Variants of an antibody Fv against a protein adenylyltransferase

Target, protein adenylyltransferase: MKTLEEIISILKKHRDEIKREFKAEIIGVFGSYARGEGKPDSDIDILVRFMEGATVFDLVGLAEYLEEKLGVRVDIVSERALRPELKDRILKEVVIV

Starting Fv (heavy chain H: and light chain L:, each numbered sequentially): VH: QVQLVQSGAEVKKPGSSVKVSCKASGYWSRDYLISWVRQAPGQGLEYLGYIALQTGDINYNDKFKGRVTITADKSTSTAYMELSSLRSEDTAVYYCARAFMQGAVRKFDVWGQGTMVTVSS VL: DVVMTQSPLSLPVTLGQPASISCRSSQSLSDKRDLRFFYWFQQRPGQSPRRLIYKVSNRASGVPDRFSGSGSGTDFTLKISRVEAEDVGVYYCMQFPQSTMTFGQGTKLEIK

Computed backbone of the complex, before any changes:
Amino acid sequence: MKTLEEIISILKKHRDEIKREFKAEIIGVFGSYARGEGKPDSDIDILVRFMEGATVFDLVGLAEYLEEKLGVRVDIVSERALRPELKDRILKEVVIV
Amino acid sequence: QVQLVQSGAEVKKPGSSVKVSCKASGYWSRDYLISWVRQAPGQGLEYLGYIALQTGDINYNDKFKGRVTITADKSTSTAYMELSSLRSEDTAVYYCARAFMQGAVRKFDVWGQGTMVTVSS
Amino acid sequence: DVVMTQSPLSLPVTLGQPASISCRSSQSLSDKRDLRFFYWFQQRPGQSPRRLIYKVSNRASGVPDRFSGSGSGTDFTLKISRVEAEDVGVYYCMQFPQSTMTFGQGTKLEIK
């Protein structure tokens, strides 16, 4: 099972390709992995900012791309789609990439 | 376990509209794309459009441009498809379906049970 | 627009024998992004469709290993190594390369 630091390192390593191919910037990791409660069957929750012109296909493609790089399932959450009632909690726990 | 439950069968007159609902039970936490597909009696599957639930992106099949409206209400986990100016050839079973999956839920391929819409003069 | 053409449209098969269904795309699907969104669906009599194969060759959860998908470019194939009675139904290829889903016409598999 990858540690949070390993996950962040991989996300940083691929930052330029992610931006170019999926019109996306990784903001950070949140959820169980960010809280140190990750298990082998847990998804990695990743907060992402999508740039102008991005569509749902960029989001799905990014999810598949990151699953390949990380070897763990991911849950991509778009920053602009965060529910207001959850936003403060997620932003407090997010580990910036 | 994710399920998509659609509204009941409808009988409509030509020229009217129909609005079909598609409610997700249990699991709405992922970036879902809800697609609408129909199947006329004895025919194949035909795409109508989609809505991406987190982003609100909407796409329509150009064949139905101007007649199809797809919306969603995240607070009730329900997607809607409205088809206007109905014709007899619009008689079909209308399905909602999740076209994409990510993370732990990607092994769930989810289609609604279908909604029969009959357009009769 | 991309057109997906299936053959055969009707496929009677003897139980226990192999079956093969072809799907041809009017445009080449050589880009890795295009192949990401190539699927096979199964629709049993009286049921909603279900996803059988995703990304050309990956079996969806719960799909027996007698089903396999392959292909690239314009030509794609679904194979059933040994047809069972429960395999009766209509099979559709579908792709979603840009933003519009496109289905093949369907192949009706029957036991003869």

All complexes are computational models, and the outcomes drawn from them are predictions rather than measurements.

Step 1. H:D57V replaces a CDR-H2 aspartate that hydrogen-bonds to the backbone of target Val56. The variant ranks lower than the starting design, which remains the current lead. It cannot be placed reliably on the target, so its contacts are unknown. A plausible cause is that valine offers neither the charge nor the hydrogen-bonding geometry of the carboxylate.

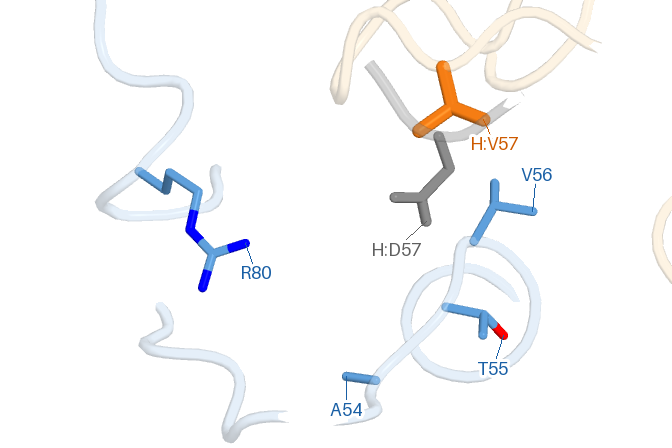
H:D57V near target Ala54, Thr55, Val56 and Arg80, with the old side chain gray, the new one orange and target residues blue. Each close-up shows one of several predicted models, with close polar atoms joined by dashes; a bond that most other predictions lack is treated as absent in the text.

Step 2. L:P97V changes a CDR-L3 proline with no consistent target contact. Predicted binding is improved, and the variant becomes the current lead. The valine makes no consistent contact either, but the Fv shifts on the target. H:Gln54 gains packing against target Leu59 and a backbone hydrogen bond to target Ser78, while H:Thr55 meets target Thr55. The effect appears indirect, perhaps because removing the proline ring lets the loops settle differently.

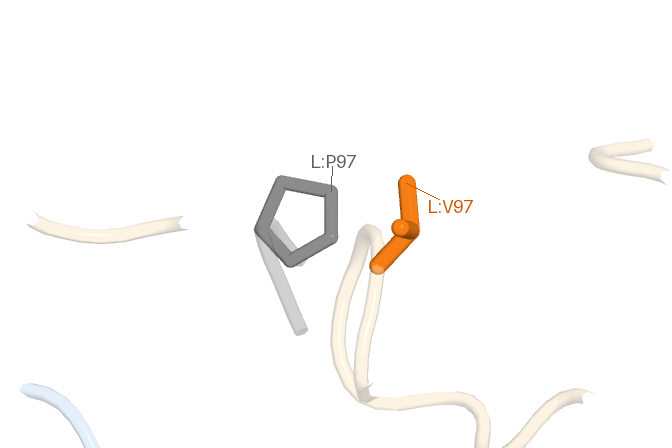
L:P97V, with no target residue near enough to show.

Step 3. H:D57S substitutes serine for the aspartate, which now rests against target Thr55 as well as bonding to the target Val56 backbone. The mutation is predicted to be deleterious and is dropped. The model yields no dependable binding orientation. Serine is shorter than aspartate and uncharged, which suggests that polarity alone is insufficient here.

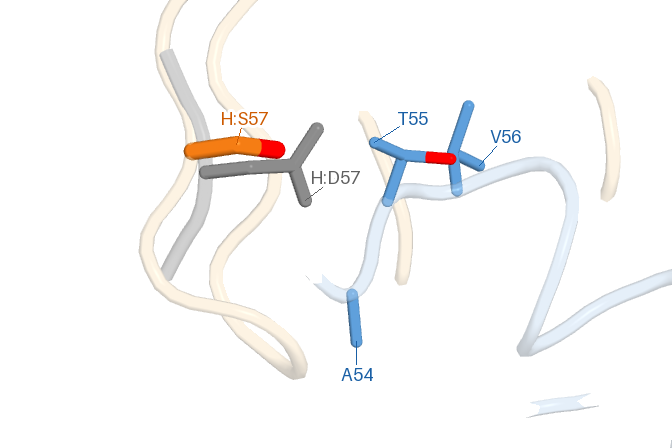
H:D57S beside target Ala54, Thr55 and Val56.

Step 4. H:G103H in CDR-H3 and L:S99K in CDR-L3 are introduced together. The glycine only grazes target Glu67, and the serine lies against target Phe57. The pair is favored by the calculation, and both mutations are carried forward. H:His103 contacts target Asp43, and L:Lys99 extends across target Thr55 and Phe57. Elsewhere, H:Arg30 and H:Gln54 reach target Val77, although L:Phe37 leaves target Phe57 and H:Asp31 approaches the like charge of target Asp75. The larger side chains may cover more of the target surface, but their separate contributions cannot be resolved.

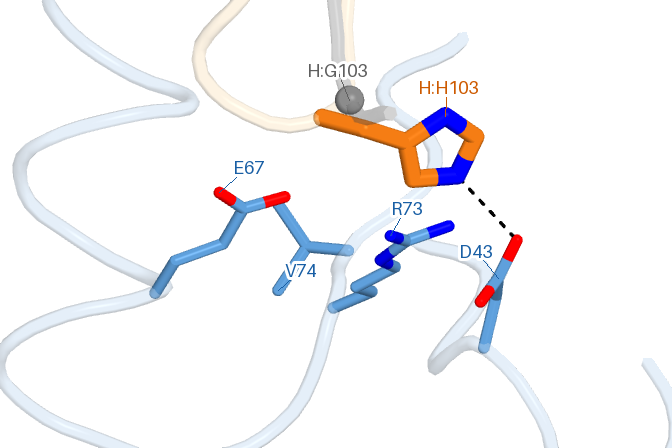
H:G103H with target Asp43, Glu67, Arg73 and Val74.

Step 5. L:L35I exchanges a CDR-L1 leucine, which has no regular partner on the target, for its isomer. Predicted binding is unchanged, and the current lead keeps leucine. Isoleucine also forms no lasting contact, consistent with a conservative change outside the binding surface.

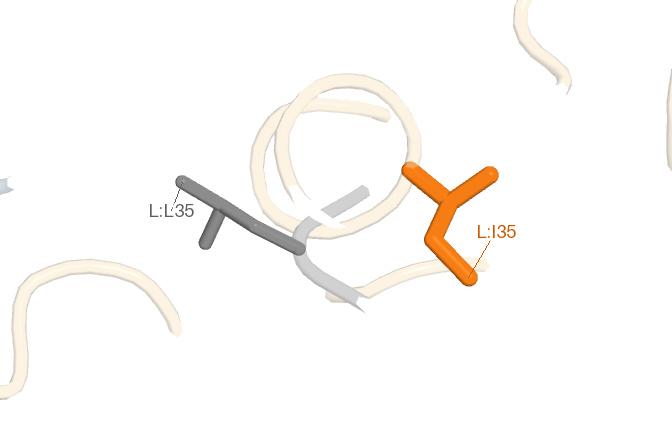
L:L35I, with the earlier binder superposed on the new pose and no target residue in range.

Step 6. H:L53S alters a CDR-H2 leucine in marginal contact with target Ala81. This variant ranks higher and takes over as the current lead. The serine only skims target Arg80 and Ala81. L:Lys55 gains a salt bridge to target Glu64, and L:Phe37 returns to target Phe57. Against this, H:Gln54 loses target Val77, H:Gln102 loses its hydrogen bond to the target Ile76 backbone, and H:Arg106 nears the positive charge of target Arg73. A small polar residue may suit this lightly engaged position better than leucine, although the gain could also come from the distant adjustments.

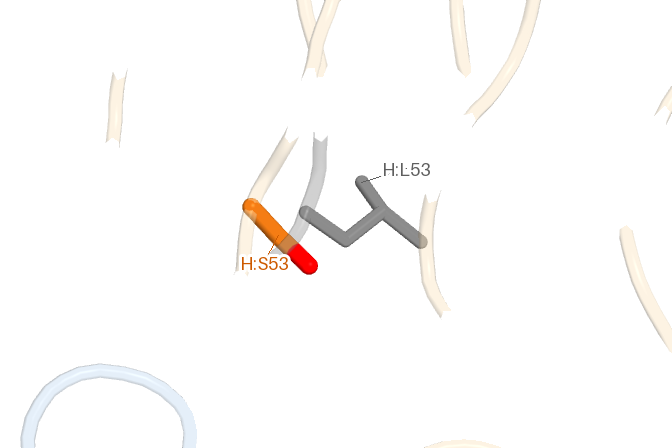
H:L53S, without any target residue close enough to draw.

Step 7. H:H103V removes the CDR-H3 histidine, which has no persistent target contact in the current lead. Predicted binding is reduced, so histidine stays. Valine likewise finds no partner, and the contacts do not explain the difference. Its hydrophobic, β-branched side chain may fit this part of the loop poorly.

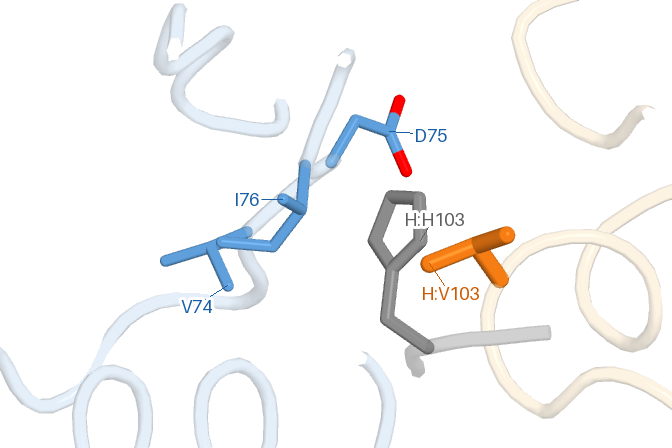
H:H103V near target Val74, Asp75 and Ile76, with the earlier binder overlaid on the new pose.

Step 8. H:T55N replaces a CDR-H2 threonine that nestles among target Phe50, Thr55, Val56 and Leu59 and hydrogen-bonds to the Val56 backbone. The mutation is strongly disfavored by the calculation and is not retained. No reliable complex emerges. Threonine combines a methyl group and a hydroxyl in a compact shape, and the longer, more polar asparagine probably cannot satisfy both the nonpolar surroundings and the backbone partner.

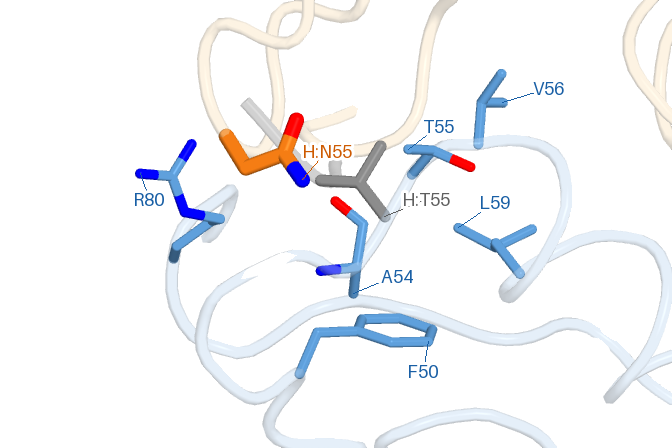
H:T55N superposed on the earlier pose, among target Phe50, Ala54, Thr55, Val56, Leu59 and Arg80.

Step 9. H:A104Y enlarges a CDR-H3 alanine that brushes target Ala63, Glu67 and Val74. The change is predicted to be neutral, and alanine is kept. Tyrosine lies against target Val56 instead. Several binder residues already engage that valine, so one more may add little.

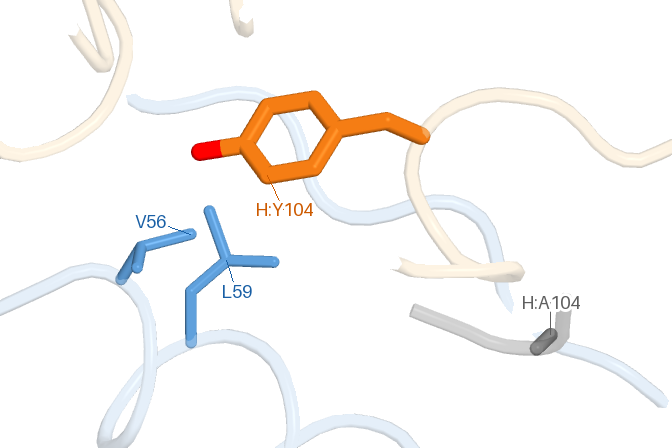
H:A104Y with target Val56 and Leu59, the earlier binder being aligned to the new pose.

Step 10. H:K107Y changes a CDR-H3 lysine that only just reaches target Asp75. The variant ranks lower and is set aside. Tyrosine makes a glancing contact with target Val60. H:Gln102 recovers its bond to the target Ile76 backbone, while the salt bridge between L:Lys55 and target Glu64 disappears. Losing a positive charge near an acidic residue may contribute, but these mixed changes do not identify a cause.

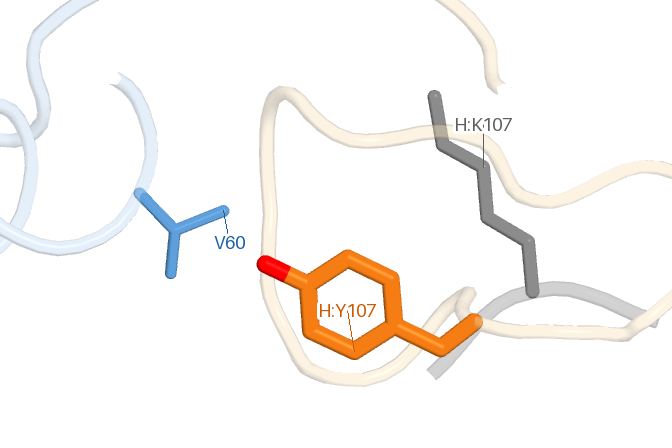
H:K107Y beside target Val60, with the earlier binder placed on the new pose.

Step 11. H:S53P puts proline in place of the CDR-H2 serine at the fringe of target Arg80 and Ala81. Predicted binding is greatly reduced, and the current lead stands. Proline keeps the same faint contacts, but nearby H:Thr55 loses its packing against target Val56 and Leu59. Unlike leucine or serine, proline tightly restricts the backbone and lacks an amide hydrogen, so it may distort the loop that presents the threonine.

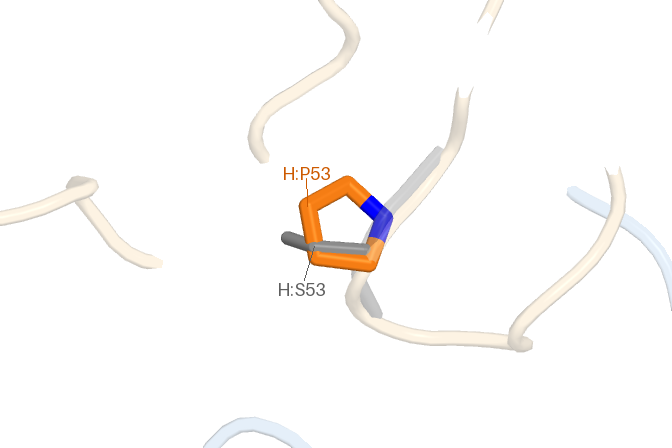
H:S53P, with no target residue within drawing distance.

Step 12. H:R106L replaces a CDR-H3 arginine that forms a salt bridge with target Glu67 but also presses against the like-charged target Arg73. The mutation is predicted to be beneficial and enters the current lead. Leucine packs against target Val56, H:Met101 gains target Ala63, H:Thr55 gains target Ala54, and H:His103 hydrogen-bonds to target Asp43. Contacts are lost between H:Ala52 and target Val56, H:Thr55 and target Leu59, and L:Lys55 and target Glu64. Relief of charge repulsion, together with the new hydrophobic packing, probably outweighs the lost salt bridges.

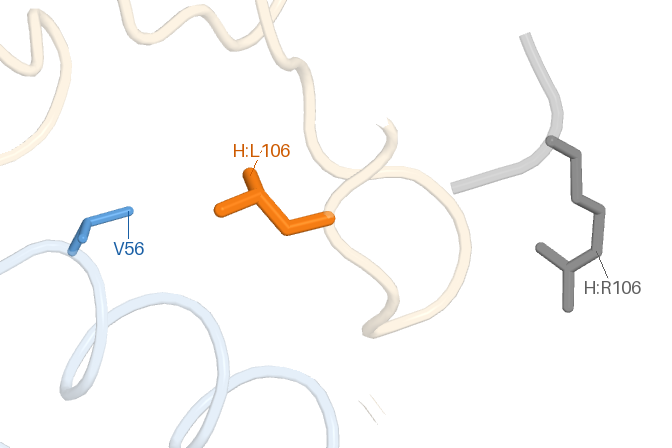
H:R106L and target Val56, with the earlier binder superposed on the new pose.

Step 13. H:H103D exchanges the histidine, now bonded to target Asp43 and lying against target Arg73, for aspartate. The calculation favors neither residue, and histidine is retained. Aspartate has only slight contact with target Glu67 and Arg73, and H:Ala52 regains target Val56. The histidine's contacts therefore seem dispensable or readily offset. Taken with step 7, this hints at a preference for polar residues, although valine is tested in a different background.

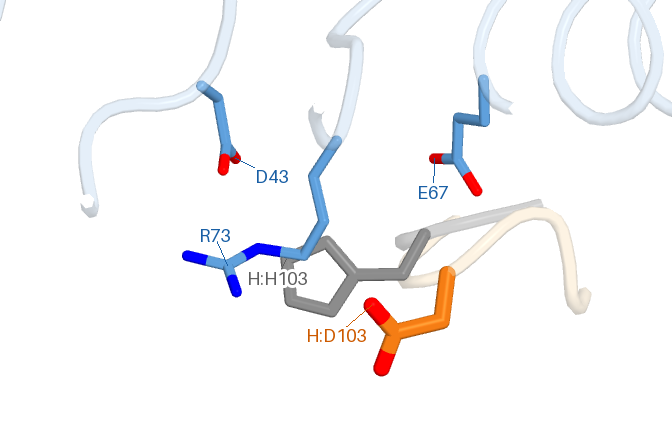
H:H103D among target Asp43, Glu67 and Arg73.

Step 14. L:R33Y alters a CDR-L1 arginine that scarcely meets target Glu64. Predicted binding is essentially unchanged, and the mutation is not carried forward. Tyrosine hydrogen-bonds to the backbone of target Phe57 and covers target Val60 and Gly61. These added contacts may be balanced by the loss of a positive charge near the glutamate.

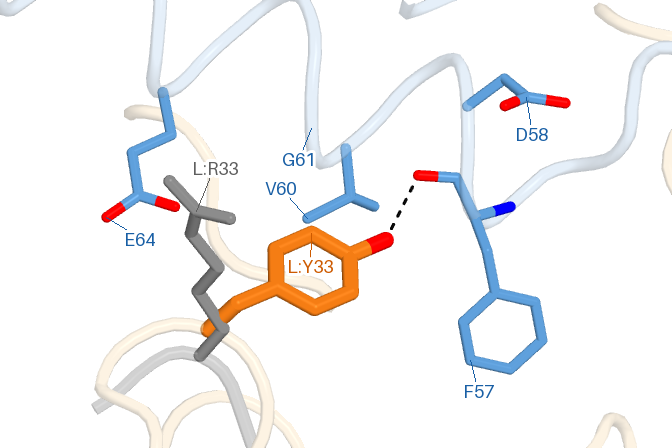
L:R33Y alongside target Phe57, Asp58, Val60, Gly61 and Glu64.

Step 15. H:D57Q substitutes glutamine for the CDR-H2 aspartate, which still touches target Thr55 and bonds to the target Val56 backbone. The mutation is predicted to be harmful, so aspartate remains. Glutamine preserves both contacts, but H:Thr55 loses its own bond to the target Val56 backbone, and H:His103 moves its hydrogen bond from target Asp43 to target Arg73. Since valine and serine also rank lower, the length and charge of aspartate probably matter, perhaps by letting it share that stretch of backbone with H:Thr55.

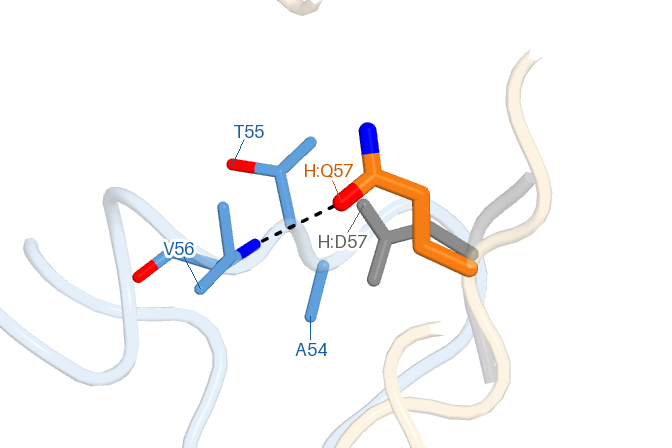
H:D57Q next to target Ala54, Thr55 and Val56.

The best design overall is that of step 12, which carries H:L53S, H:G103H, H:R106L, L:P97V and L:S99K. It ranks far higher than the starting Fv, and its interface is modelled with confidence.

Final Fv: VH: QVQLVQSGAEVKKPGSSVKVSCKASGYWSRDYLISWVRQAPGQGLEYLGYIASQTGDINYNDKFKGRVTITADKSTSTAYMELSSLRSEDTAVYYCARAFMQHAVLKFDVWGQGTMVTVSS VL: DVVMTQSPLSLPVTLGQPASISCRSSQSLSDKRDLRFFYWFQQRPGQSPRRLIYKVSNRASGVPDRFSGSGSGTDFTLKISRVEAEDVGVYYCMQFVQKTMTFGQGTKLEIK

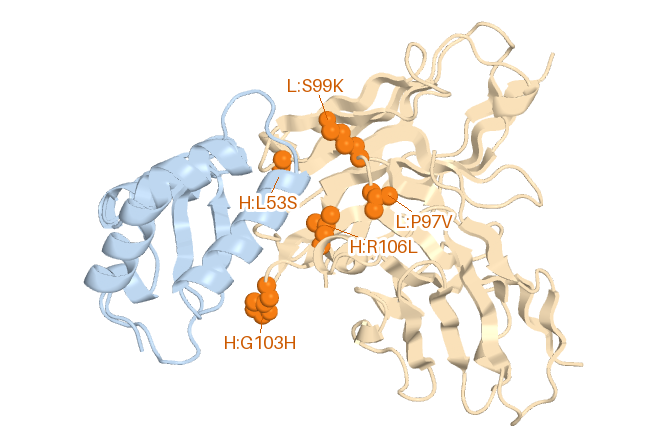
The final complex, with the target pale blue, the binder pale orange and side chains that differ from the start as orange spheres.

The predictions favor a binder that covers the target's hydrophobic helical surface at Val56, Phe57, Leu59, Val60 and Ala63 with aliphatic and aromatic side chains. H:Leu33, H:Tyr50, H:Leu106 and L:Phe96 surround target Val56, L:Phe37 and L:Phe96 meet target Phe57, and H:Met101 spans target Leu59, Val60 and Ala63. In CDR-H2, they favor precisely sized polar residues directed at the target backbone, above all H:Thr55 and H:Asp57 at target Val56, with H:Gln54 also bonding at target Ser78. Basic side chains complete the modelled interface, pairing H:Arg30 with target Asp75 and L:Arg36 with target Glu64.

Among the supporting positions, the calculation prefers a small polar residue at H:53, histidine or aspartate at H:103, and lysine over tyrosine at H:107. It disfavors proline at H:53 and L:97, valine at H:103, every tested replacement of H:Thr55 or H:Asp57, and arginine at H:106 beside target Arg73. Adding contacts with tyrosine at H:104 or L:33 brings no predicted gain.